# Side-chain swaps in a minibinder against bacterial 8-oxo-dGTP diphosphatase

Target, a bacterial 8-oxo-dGTP diphosphatase: MGNSKPHFNVAAAIILKNDRVLITKRLKGSHLEGFWEFPGGKQEKGESLEDCLEREIDEELGLKIRANNSLLIVNHDYGFKSISLYVFGCTIIAGEPRALQCLEIRWVDPADLEKFEFPPPDLKIIELLNL

Starting minibinder: MKNKEDAILELAKKFIKLAQKATGKSVDKALKKLEKEIKEYEKDDPLAKSLKKLIKLRKKHMKKNKKKPMSPKEAKKAFKKILKKLMKGDN

Predicted starting complex, target first:
Amino acid sequence: MGNSKPHFNVAAAIILKNDRVLITKRLKGSHLEGFWEFPGGKQEKGESLEDCLEREIDEELGLKIRANNSLLIVNHDYGFKSISLYVFGCTIIAGEPRALQCLEIRWVDPADLEKFEFPPPDLKIIELLNL
Amino acid sequence: MKNKEDAILELAKKFIKLAQKATGKSVDKALKKLEKEIKEYEKDDPLAKSLKKLIKLRKKHMKKNKKKPMSPKEAKKAFKKILKKLMKGDN
């Protein structure tokens, strides 16, 4: 269509249990290794953002969730690419999270999220949770 | 924060600041202006809808409590409660 860098749609999950939110630590060898993030991933061709998120959470954590409302969209321009980060509230349908494709998982009180290192787009999620 | 989606988070911050100011008519006027700003966004944005609900809840609270506004803790608690419902898919 026009001259452009690539654009990606990314889904991220807010999963609450006992007033704590689930965060994951990125695998070694990945971009931003050792950073924490809200679990999720890049939308693939032919799937809705909700389906993407439910698939990614199952793959990464072995956890069955339902993606509910989209709460926030964060657009970020890296210069050479851009993303739209779609943030969903989610509920656990079944299972317990396991670190299948991440280094570590943690349930964290939103007020303590500032103690963890996150990529810039994820900081907007932290703001929302701590308003 | 150059696009509409980022600006919705800023509108939420404005509401929280205004709701924490325990003043009457001038705060009500500012909230009406904020309500107008929210209407400039997508009609069905879930966070925008939640902000409209919070403005209505504050008005209702003041009617029931002889124009006494919500405390800062009450305003934050009301926002967090509605946000949790949205995250669970409850309306």

All structures and binding effects described here were computed, and none was measured in a laboratory.

## Design 1: p.Glu5Asn

The p.Glu5Asn variant was predicted to bind about as tightly as the current lead, the starting minibinder. In the binder's N-terminal loop, Glu5 had rested against target Ile73 and hydrogen-bonded to target Asn75. The shorter, neutral asparagine kept only the Ile73 contact, suggesting that the hydrogen bond was dispensable. The swap was not kept.

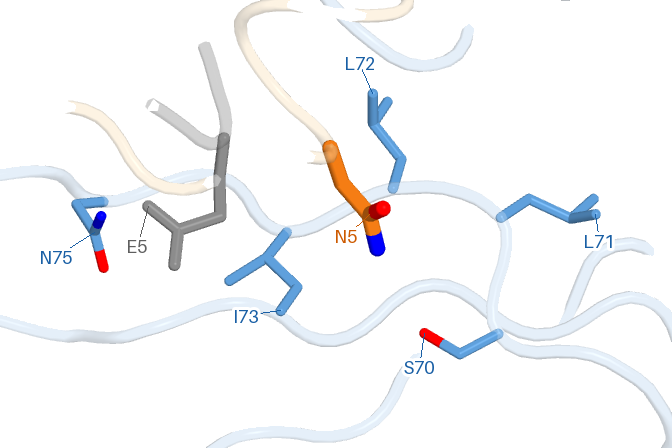
The p.Glu5Asn swap near target Ile73 and Asn75, with the old side chain gray, the new one orange and target residues blue. Here and below, any dashes link polar atoms that lie close in one sampled model; the discussion ignores those that don't recur across predictions.

## Design 2: p.Glu5Leu

With p.Glu5Leu, predicted binding came out weaker than for the current lead. Leucine left target Ile73 and Asn75 for Leu72 and Lys124. Since asparagine had also lost the Asn75 bond, leaving Ile73 or losing polarity was the likelier cost. Glu5 stayed.

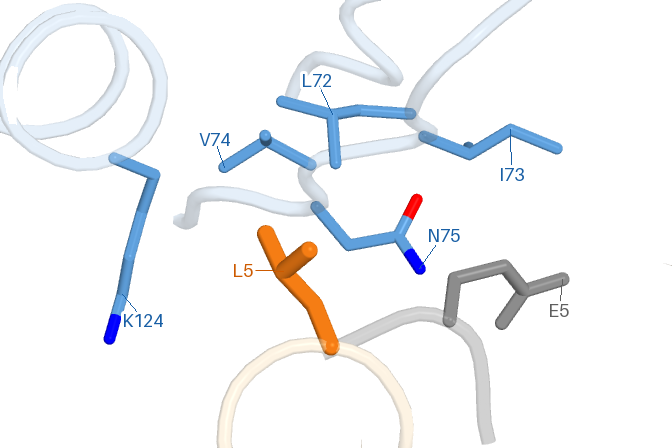
The p.Glu5Leu swap with target Leu72, Ile73, Asn75 and Lys124.

## Design 3: p.Met87Tyr

In the p.Met87Tyr variant, modelled recognition of the target was poorer than in the current lead. Met87, on binder helix 4, had nestled among target Ile14, Leu16, Leu71 and Gly89, its backbone hydrogen-bonded to Asn68. Tyrosine gave up Gly89 and Asn68, reaching Leu129 and the Cys90 backbone instead, while binder Leu83 lost target Leu128. The rigid ring probably fitted this hydrophobic patch poorly, and the swap was dropped.

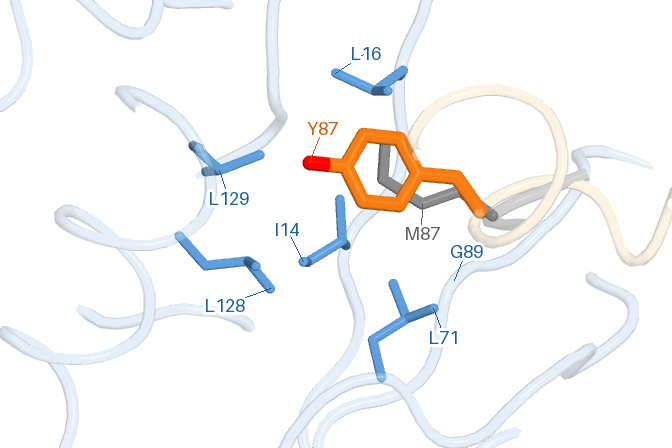
The p.Met87Tyr swap among target Ile14, Leu16, Leu71, Gly89 and Leu129.

## Design 4: p.Asn3Gln

Computed affinity after p.Asn3Gln stood about level with that of the current lead. Neither amide made lasting contact with the target from this binder loop position, so the extra length had little to act on. The lead was unchanged.

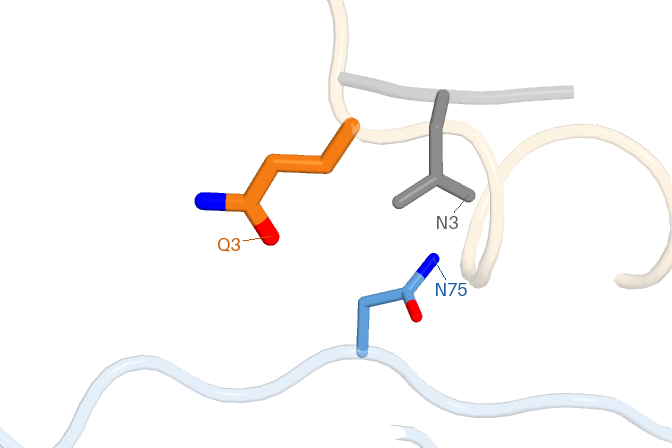
The p.Asn3Gln swap with target Asn75.

## Design 5: p.Lys13Tyr and p.Leu86Asn

Following p.Lys13Tyr and p.Leu86Asn, predicted binding was reduced. Lys13, on binder helix 1, had formed a salt bridge with target Glu127 and touched Leu131. Leu86, on helix 4, had covered target Leu71 and bonded to Asn69 through its backbone. The variant could not be placed reliably on the target, leaving its contacts unknown. Losing either the charge or the hydrophobic cover might have been responsible, and both swaps were discarded.

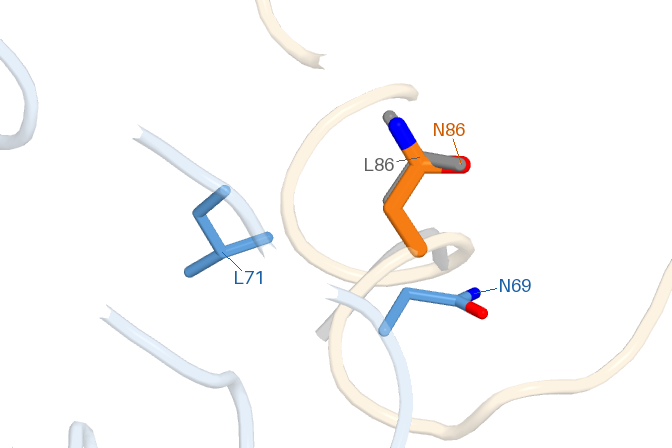
The p.Leu86Asn swap with target Asn69 and Leu71.

## Design 6: p.Met1Asn

For p.Met1Asn, predicted affinity was roughly maintained. The binder's first residue had no persistent contact with the target, whether hydrophobic or polar, which probably explained the indifference. Met1 stayed.

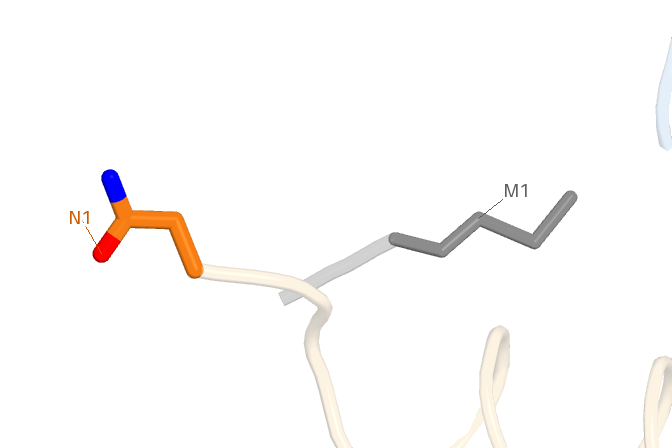
The p.Met1Asn swap, with the old binder laid onto the new pose and no target residue close enough to draw.

## Design 7: p.Phe79Tyr and p.Met87Leu

The variant carrying p.Phe79Tyr and p.Met87Leu was predicted to bind more tightly than the current lead. On binder helix 4, Tyr79 kept phenylalanine's contact with target Leu131 and added a hydrogen bond to the Leu128 backbone, something its hydroxyl made possible. Leu87 preserved methionine's contacts with a less flexible side chain. Binder Leu83 also reached target Leu129, while Glu5 traded target Asn75 for Leu72. Either swap could have helped, and both entered the new lead.

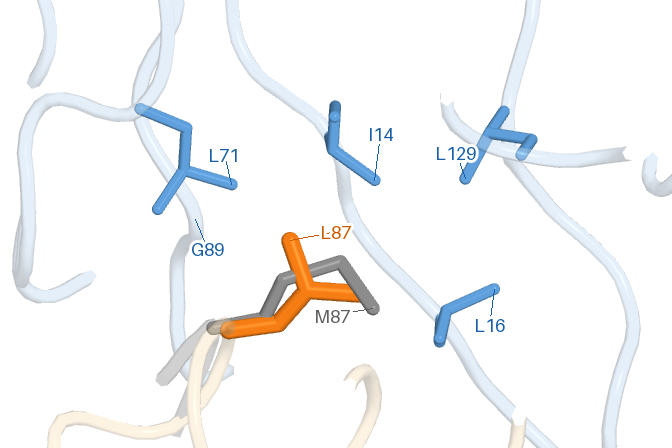
The p.Met87Leu swap among target Ile14, Leu16, Leu71, Gly89 and Leu129.

## Design 8: p.Leu86Ile

With p.Leu86Ile, modelled binding came out weaker than for the current lead. Isoleucine still touched target Leu71 but lost both the packing and the backbone hydrogen bond with Asn69. Branching closer to the backbone may have unsettled this end of binder helix 4, so hydrophobicity alone seemed insufficient. Leu86 stayed.

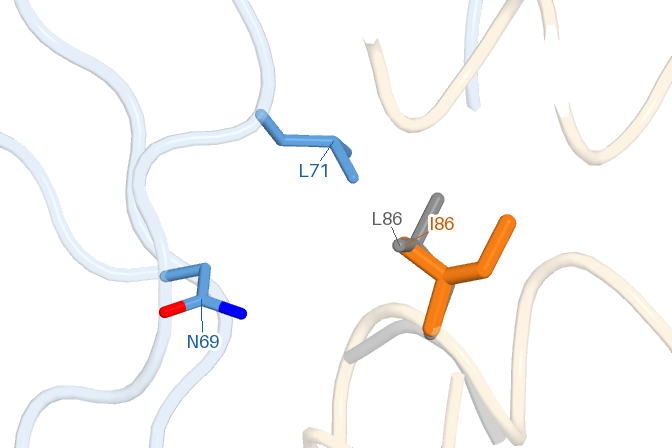
The p.Leu86Ile swap with target Asn69 and Leu71.

## Design 9: p.Glu5Asn

When p.Glu5Asn was applied to the updated lead, predicted recognition was about equal. Glu5 had lain against target Leu72 and Ile73, whereas asparagine only grazed Ile73 and Asn75. Meanwhile binder Lys4 bonded to the target's Ser70 backbone and binder Ile8 met target Leu128, perhaps compensating. The swap was not adopted.

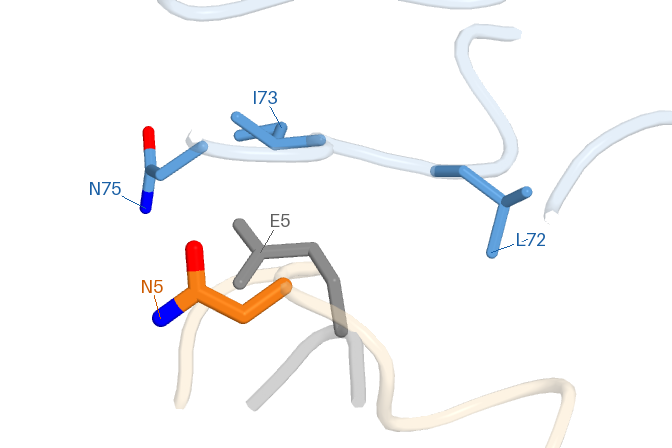
The p.Glu5Asn swap beside target Leu72, Ile73 and Asn75.

## Design 10: p.Lys88Leu

Predicted affinity after p.Lys88Leu stood roughly level with that of the current lead. This residue of binder helix 4 hydrogen-bonded to target Asn68 through its backbone, which leucine could do as well as lysine. The side chain appeared to matter little, and Lys88 remained.

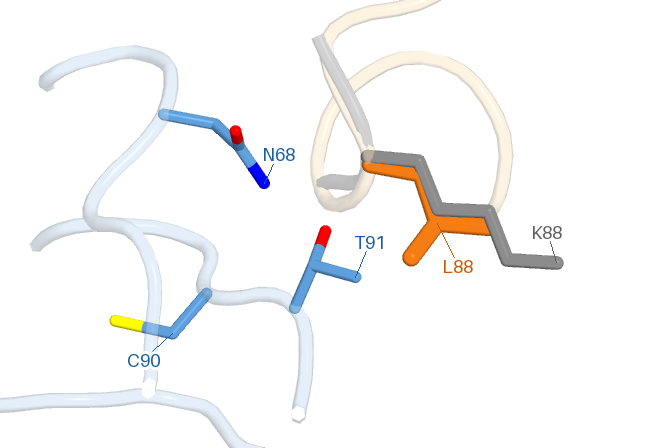
The p.Lys88Leu swap near target Asn68, Cys90 and Thr91.

## Design 11: p.Leu86Lys and p.Leu87Phe

Following p.Leu86Lys and p.Leu87Phe, computed binding was sharply reduced. Lys86 kept leucine's contacts and added hydrogen bonds to the target backbone at Asn69 and Ser70, and Phe87 retained the same neighbours as Leu87. Farther away, binder Glu5 lost target Leu72 and Ile73. The local contacts did not explain so large a drop, although a charge or a bulky ring might have sat badly beside target Leu71. Neither swap was kept.

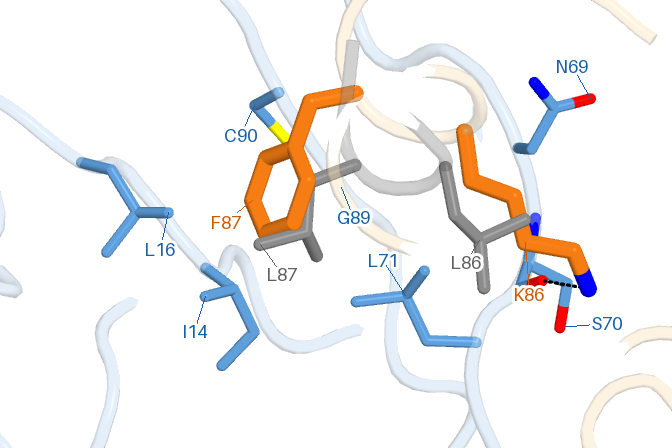
The p.Leu86Lys and p.Leu87Phe swaps with target Ile14, Leu16, Asn69, Ser70, Leu71 and Gly89.

## Design 12: p.Ala12Ser

For p.Ala12Ser, predicted affinity improved. On binder helix 1, serine merely brushed target Leu131, as alanine had. Elsewhere, binder Glu5 exchanged its packing against target Leu72 and Ile73 for a backbone-to-backbone hydrogen bond with Ile73 and a bond to Asn75, and binder Ile8 met target Leu128. Serine's own contacts did not explain the gain, which may have come from a small repositioning of the helix. This design became the current lead.

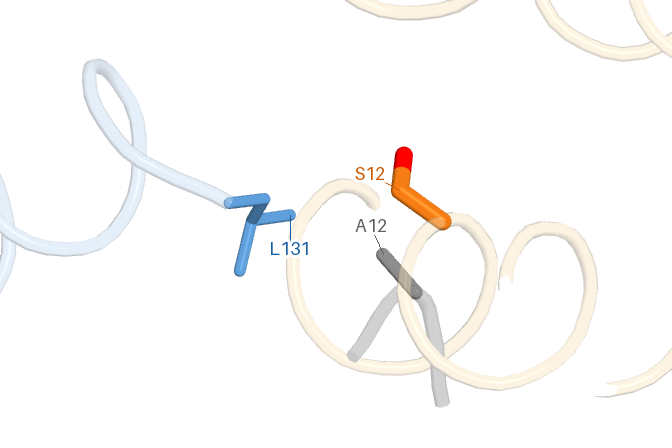
The p.Ala12Ser swap beside target Leu131.

## Design 13: p.Leu83Phe

The p.Leu83Phe variant was predicted to bind far less tightly than the current lead. Leu83, on binder helix 4, had sat against target Leu128 and Leu129, and phenylalanine added Leu71. However, binder Tyr79 lost its bond to target Leu128, binder Lys76 left target Leu131, and binder Glu5 lost its backbone bond to target Ile73. The larger ring probably wedged neighbouring contacts apart. Leu83 stayed.

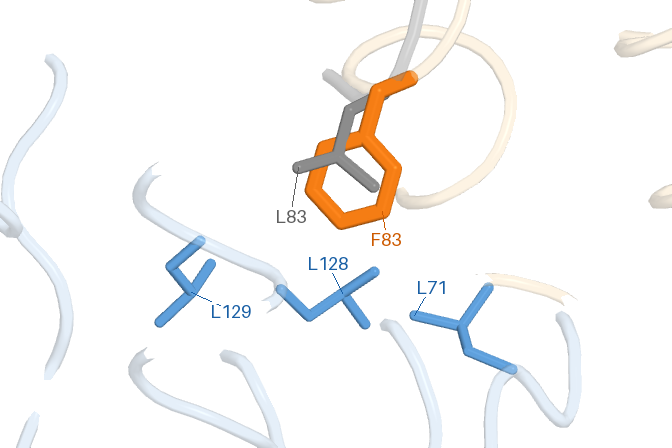
The p.Leu83Phe swap among target Leu71, Leu128 and Leu129.

## Design 14: p.Ile8Phe

With p.Ile8Phe, predicted binding came out stronger than for the current lead. Both side chains reached from binder helix 1 to target Leu128, but the ring offered a broader hydrophobic face and apparently had room. Binder Glu5 also regained packing against target Ile73, and binder Leu47 met target Leu71. The swap was carried forward.

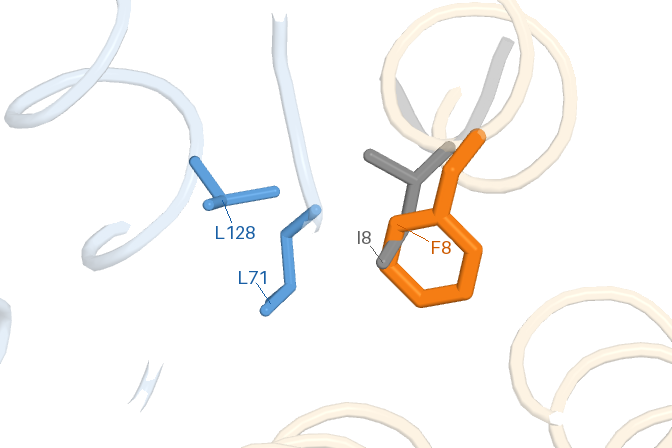
The p.Ile8Phe swap with target Leu71 and Leu128.

## Design 15: p.Leu87Phe

In the p.Leu87Phe variant, modelled recognition was far poorer than in the current lead. Phenylalanine kept target Leu16 but abandoned Ile14, Leu71, Gly89 and the Asn68 bond, turning toward Leu128 and Leu129. Binder Glu5, Leu47 and Leu86 also lost interactions. Together with the tyrosine result, this suggested a site ill-suited to rings, and Phe87 alone might have accounted for the drop in design 11. Leu87 stayed.

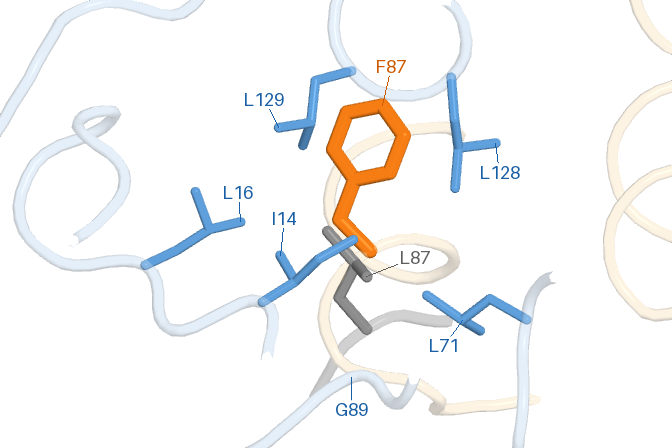
The p.Leu87Phe swap among target Ile14, Leu16, Leu71, Gly89, Leu128 and Leu129.

## Design 16: p.Leu47Ile

Computed affinity after p.Leu47Ile stood about level with that of the current lead. Leu47, on binder helix 3, had leaned on target Leu71, while isoleucine only skimmed Ser70 and Leu71. Close packing here apparently contributed little. The lead kept Leu47.

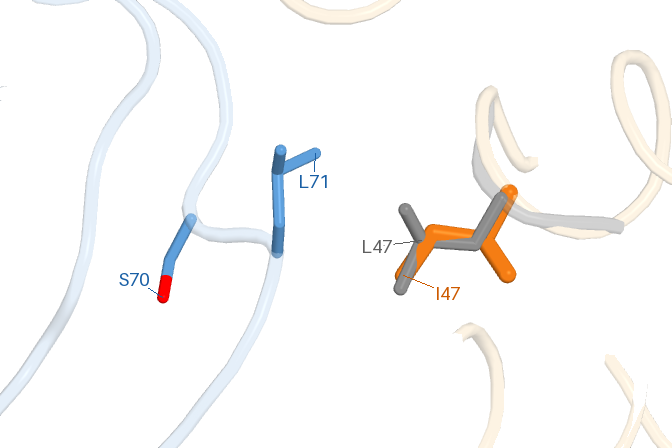
The p.Leu47Ile swap near target Ser70 and Leu71.

## Design 17: p.Leu47Phe

Following p.Leu47Phe, predicted binding was reduced. The ring still met target Leu71, but binder Glu5 lost its backbone bond to target Ile73 and binder Leu86 lost its packing against target Asn69. A position that tolerated a similarly sized isomer seemed unable to take extra bulk without disturbing other contacts. The swap was rejected.

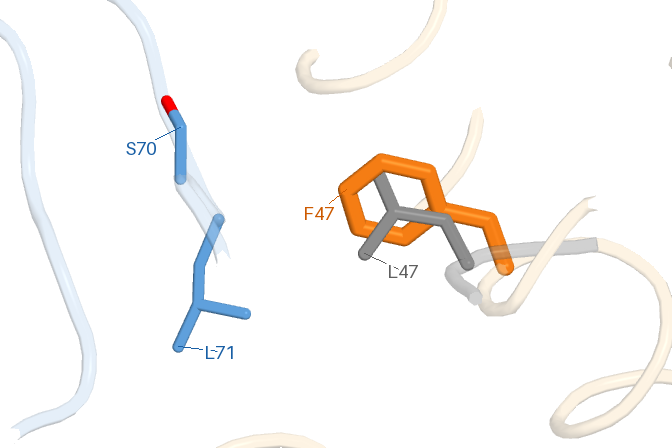
The p.Leu47Phe swap near target Ser70 and Leu71.

## Design 18: p.Leu86Phe

For p.Leu86Phe, predicted affinity worsened greatly. Phenylalanine preserved leucine's contacts with target Asn69 and Leu71, yet binder Phe8 lost target Leu128 and binder Leu47 lost target Leu71. The ring may have crowded this region and shifted the binder. Leu86 was retained.

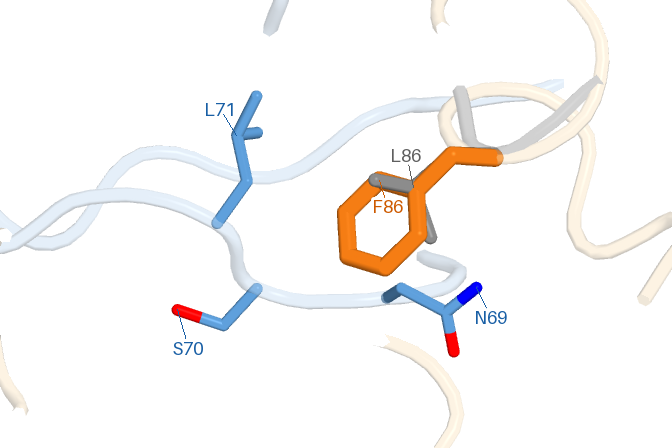
The p.Leu86Phe swap with target Asn69, Ser70 and Leu71.

## What the predictions favored

The best binder was design 14, which combined p.Ile8Phe, p.Ala12Ser, p.Phe79Tyr and p.Met87Leu. It was predicted to bind far better than the starting minibinder, with a confidently modelled interface.

Final sequence: MKNKEDAFLELSKKFIKLAQKATGKSVDKALKKLEKEIKEYEKDDPLAKSLKKLIKLRKKHMKKNKKKPMSPKEAKKAYKKILKKLLKGDN

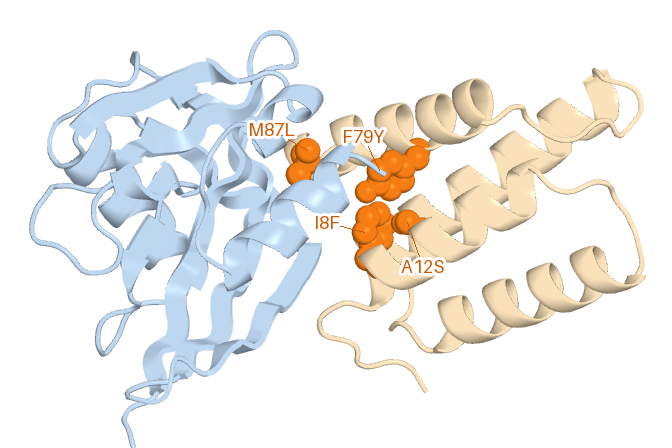
The whole final complex, with the target pale blue, the binder pale orange and the side chains that differ from the start as orange spheres.

The predictions favored leucines at binder positions 83, 86 and 87, covering the hydrophobic surface around target Ile14, Leu16, Leu71, Leu128 and Leu129. Backbone hydrogen bonds from binder residues 86 to 88 tied this segment to target Asn68 and Asn69. An aromatic ring suited binder position 8, against target Leu128, and a small serine suited position 12. Tyr79 bonded to the target's Leu128 backbone, although its benefit was never separated from that of Leu87.

Binder Leu9, Lys13, Ile16, Lys76 and Tyr79 gathered around target Leu131. Salt bridges joined binder Asp6, Lys13 and Lys84 to target Lys124, Glu127 and Asp19, respectively, but none was tested alone. Binder position 5 did best with a polar side chain, and positions 1, 3 and 88 tolerated the swaps tried.

The predictions argued against aromatic rings at binder positions 47, 83, 86 and 87, leucine at 5 and isoleucine at 86. Around target Leu71, they favored aliphatic side chains of the right shape over larger ones, even when a larger one made a new contact.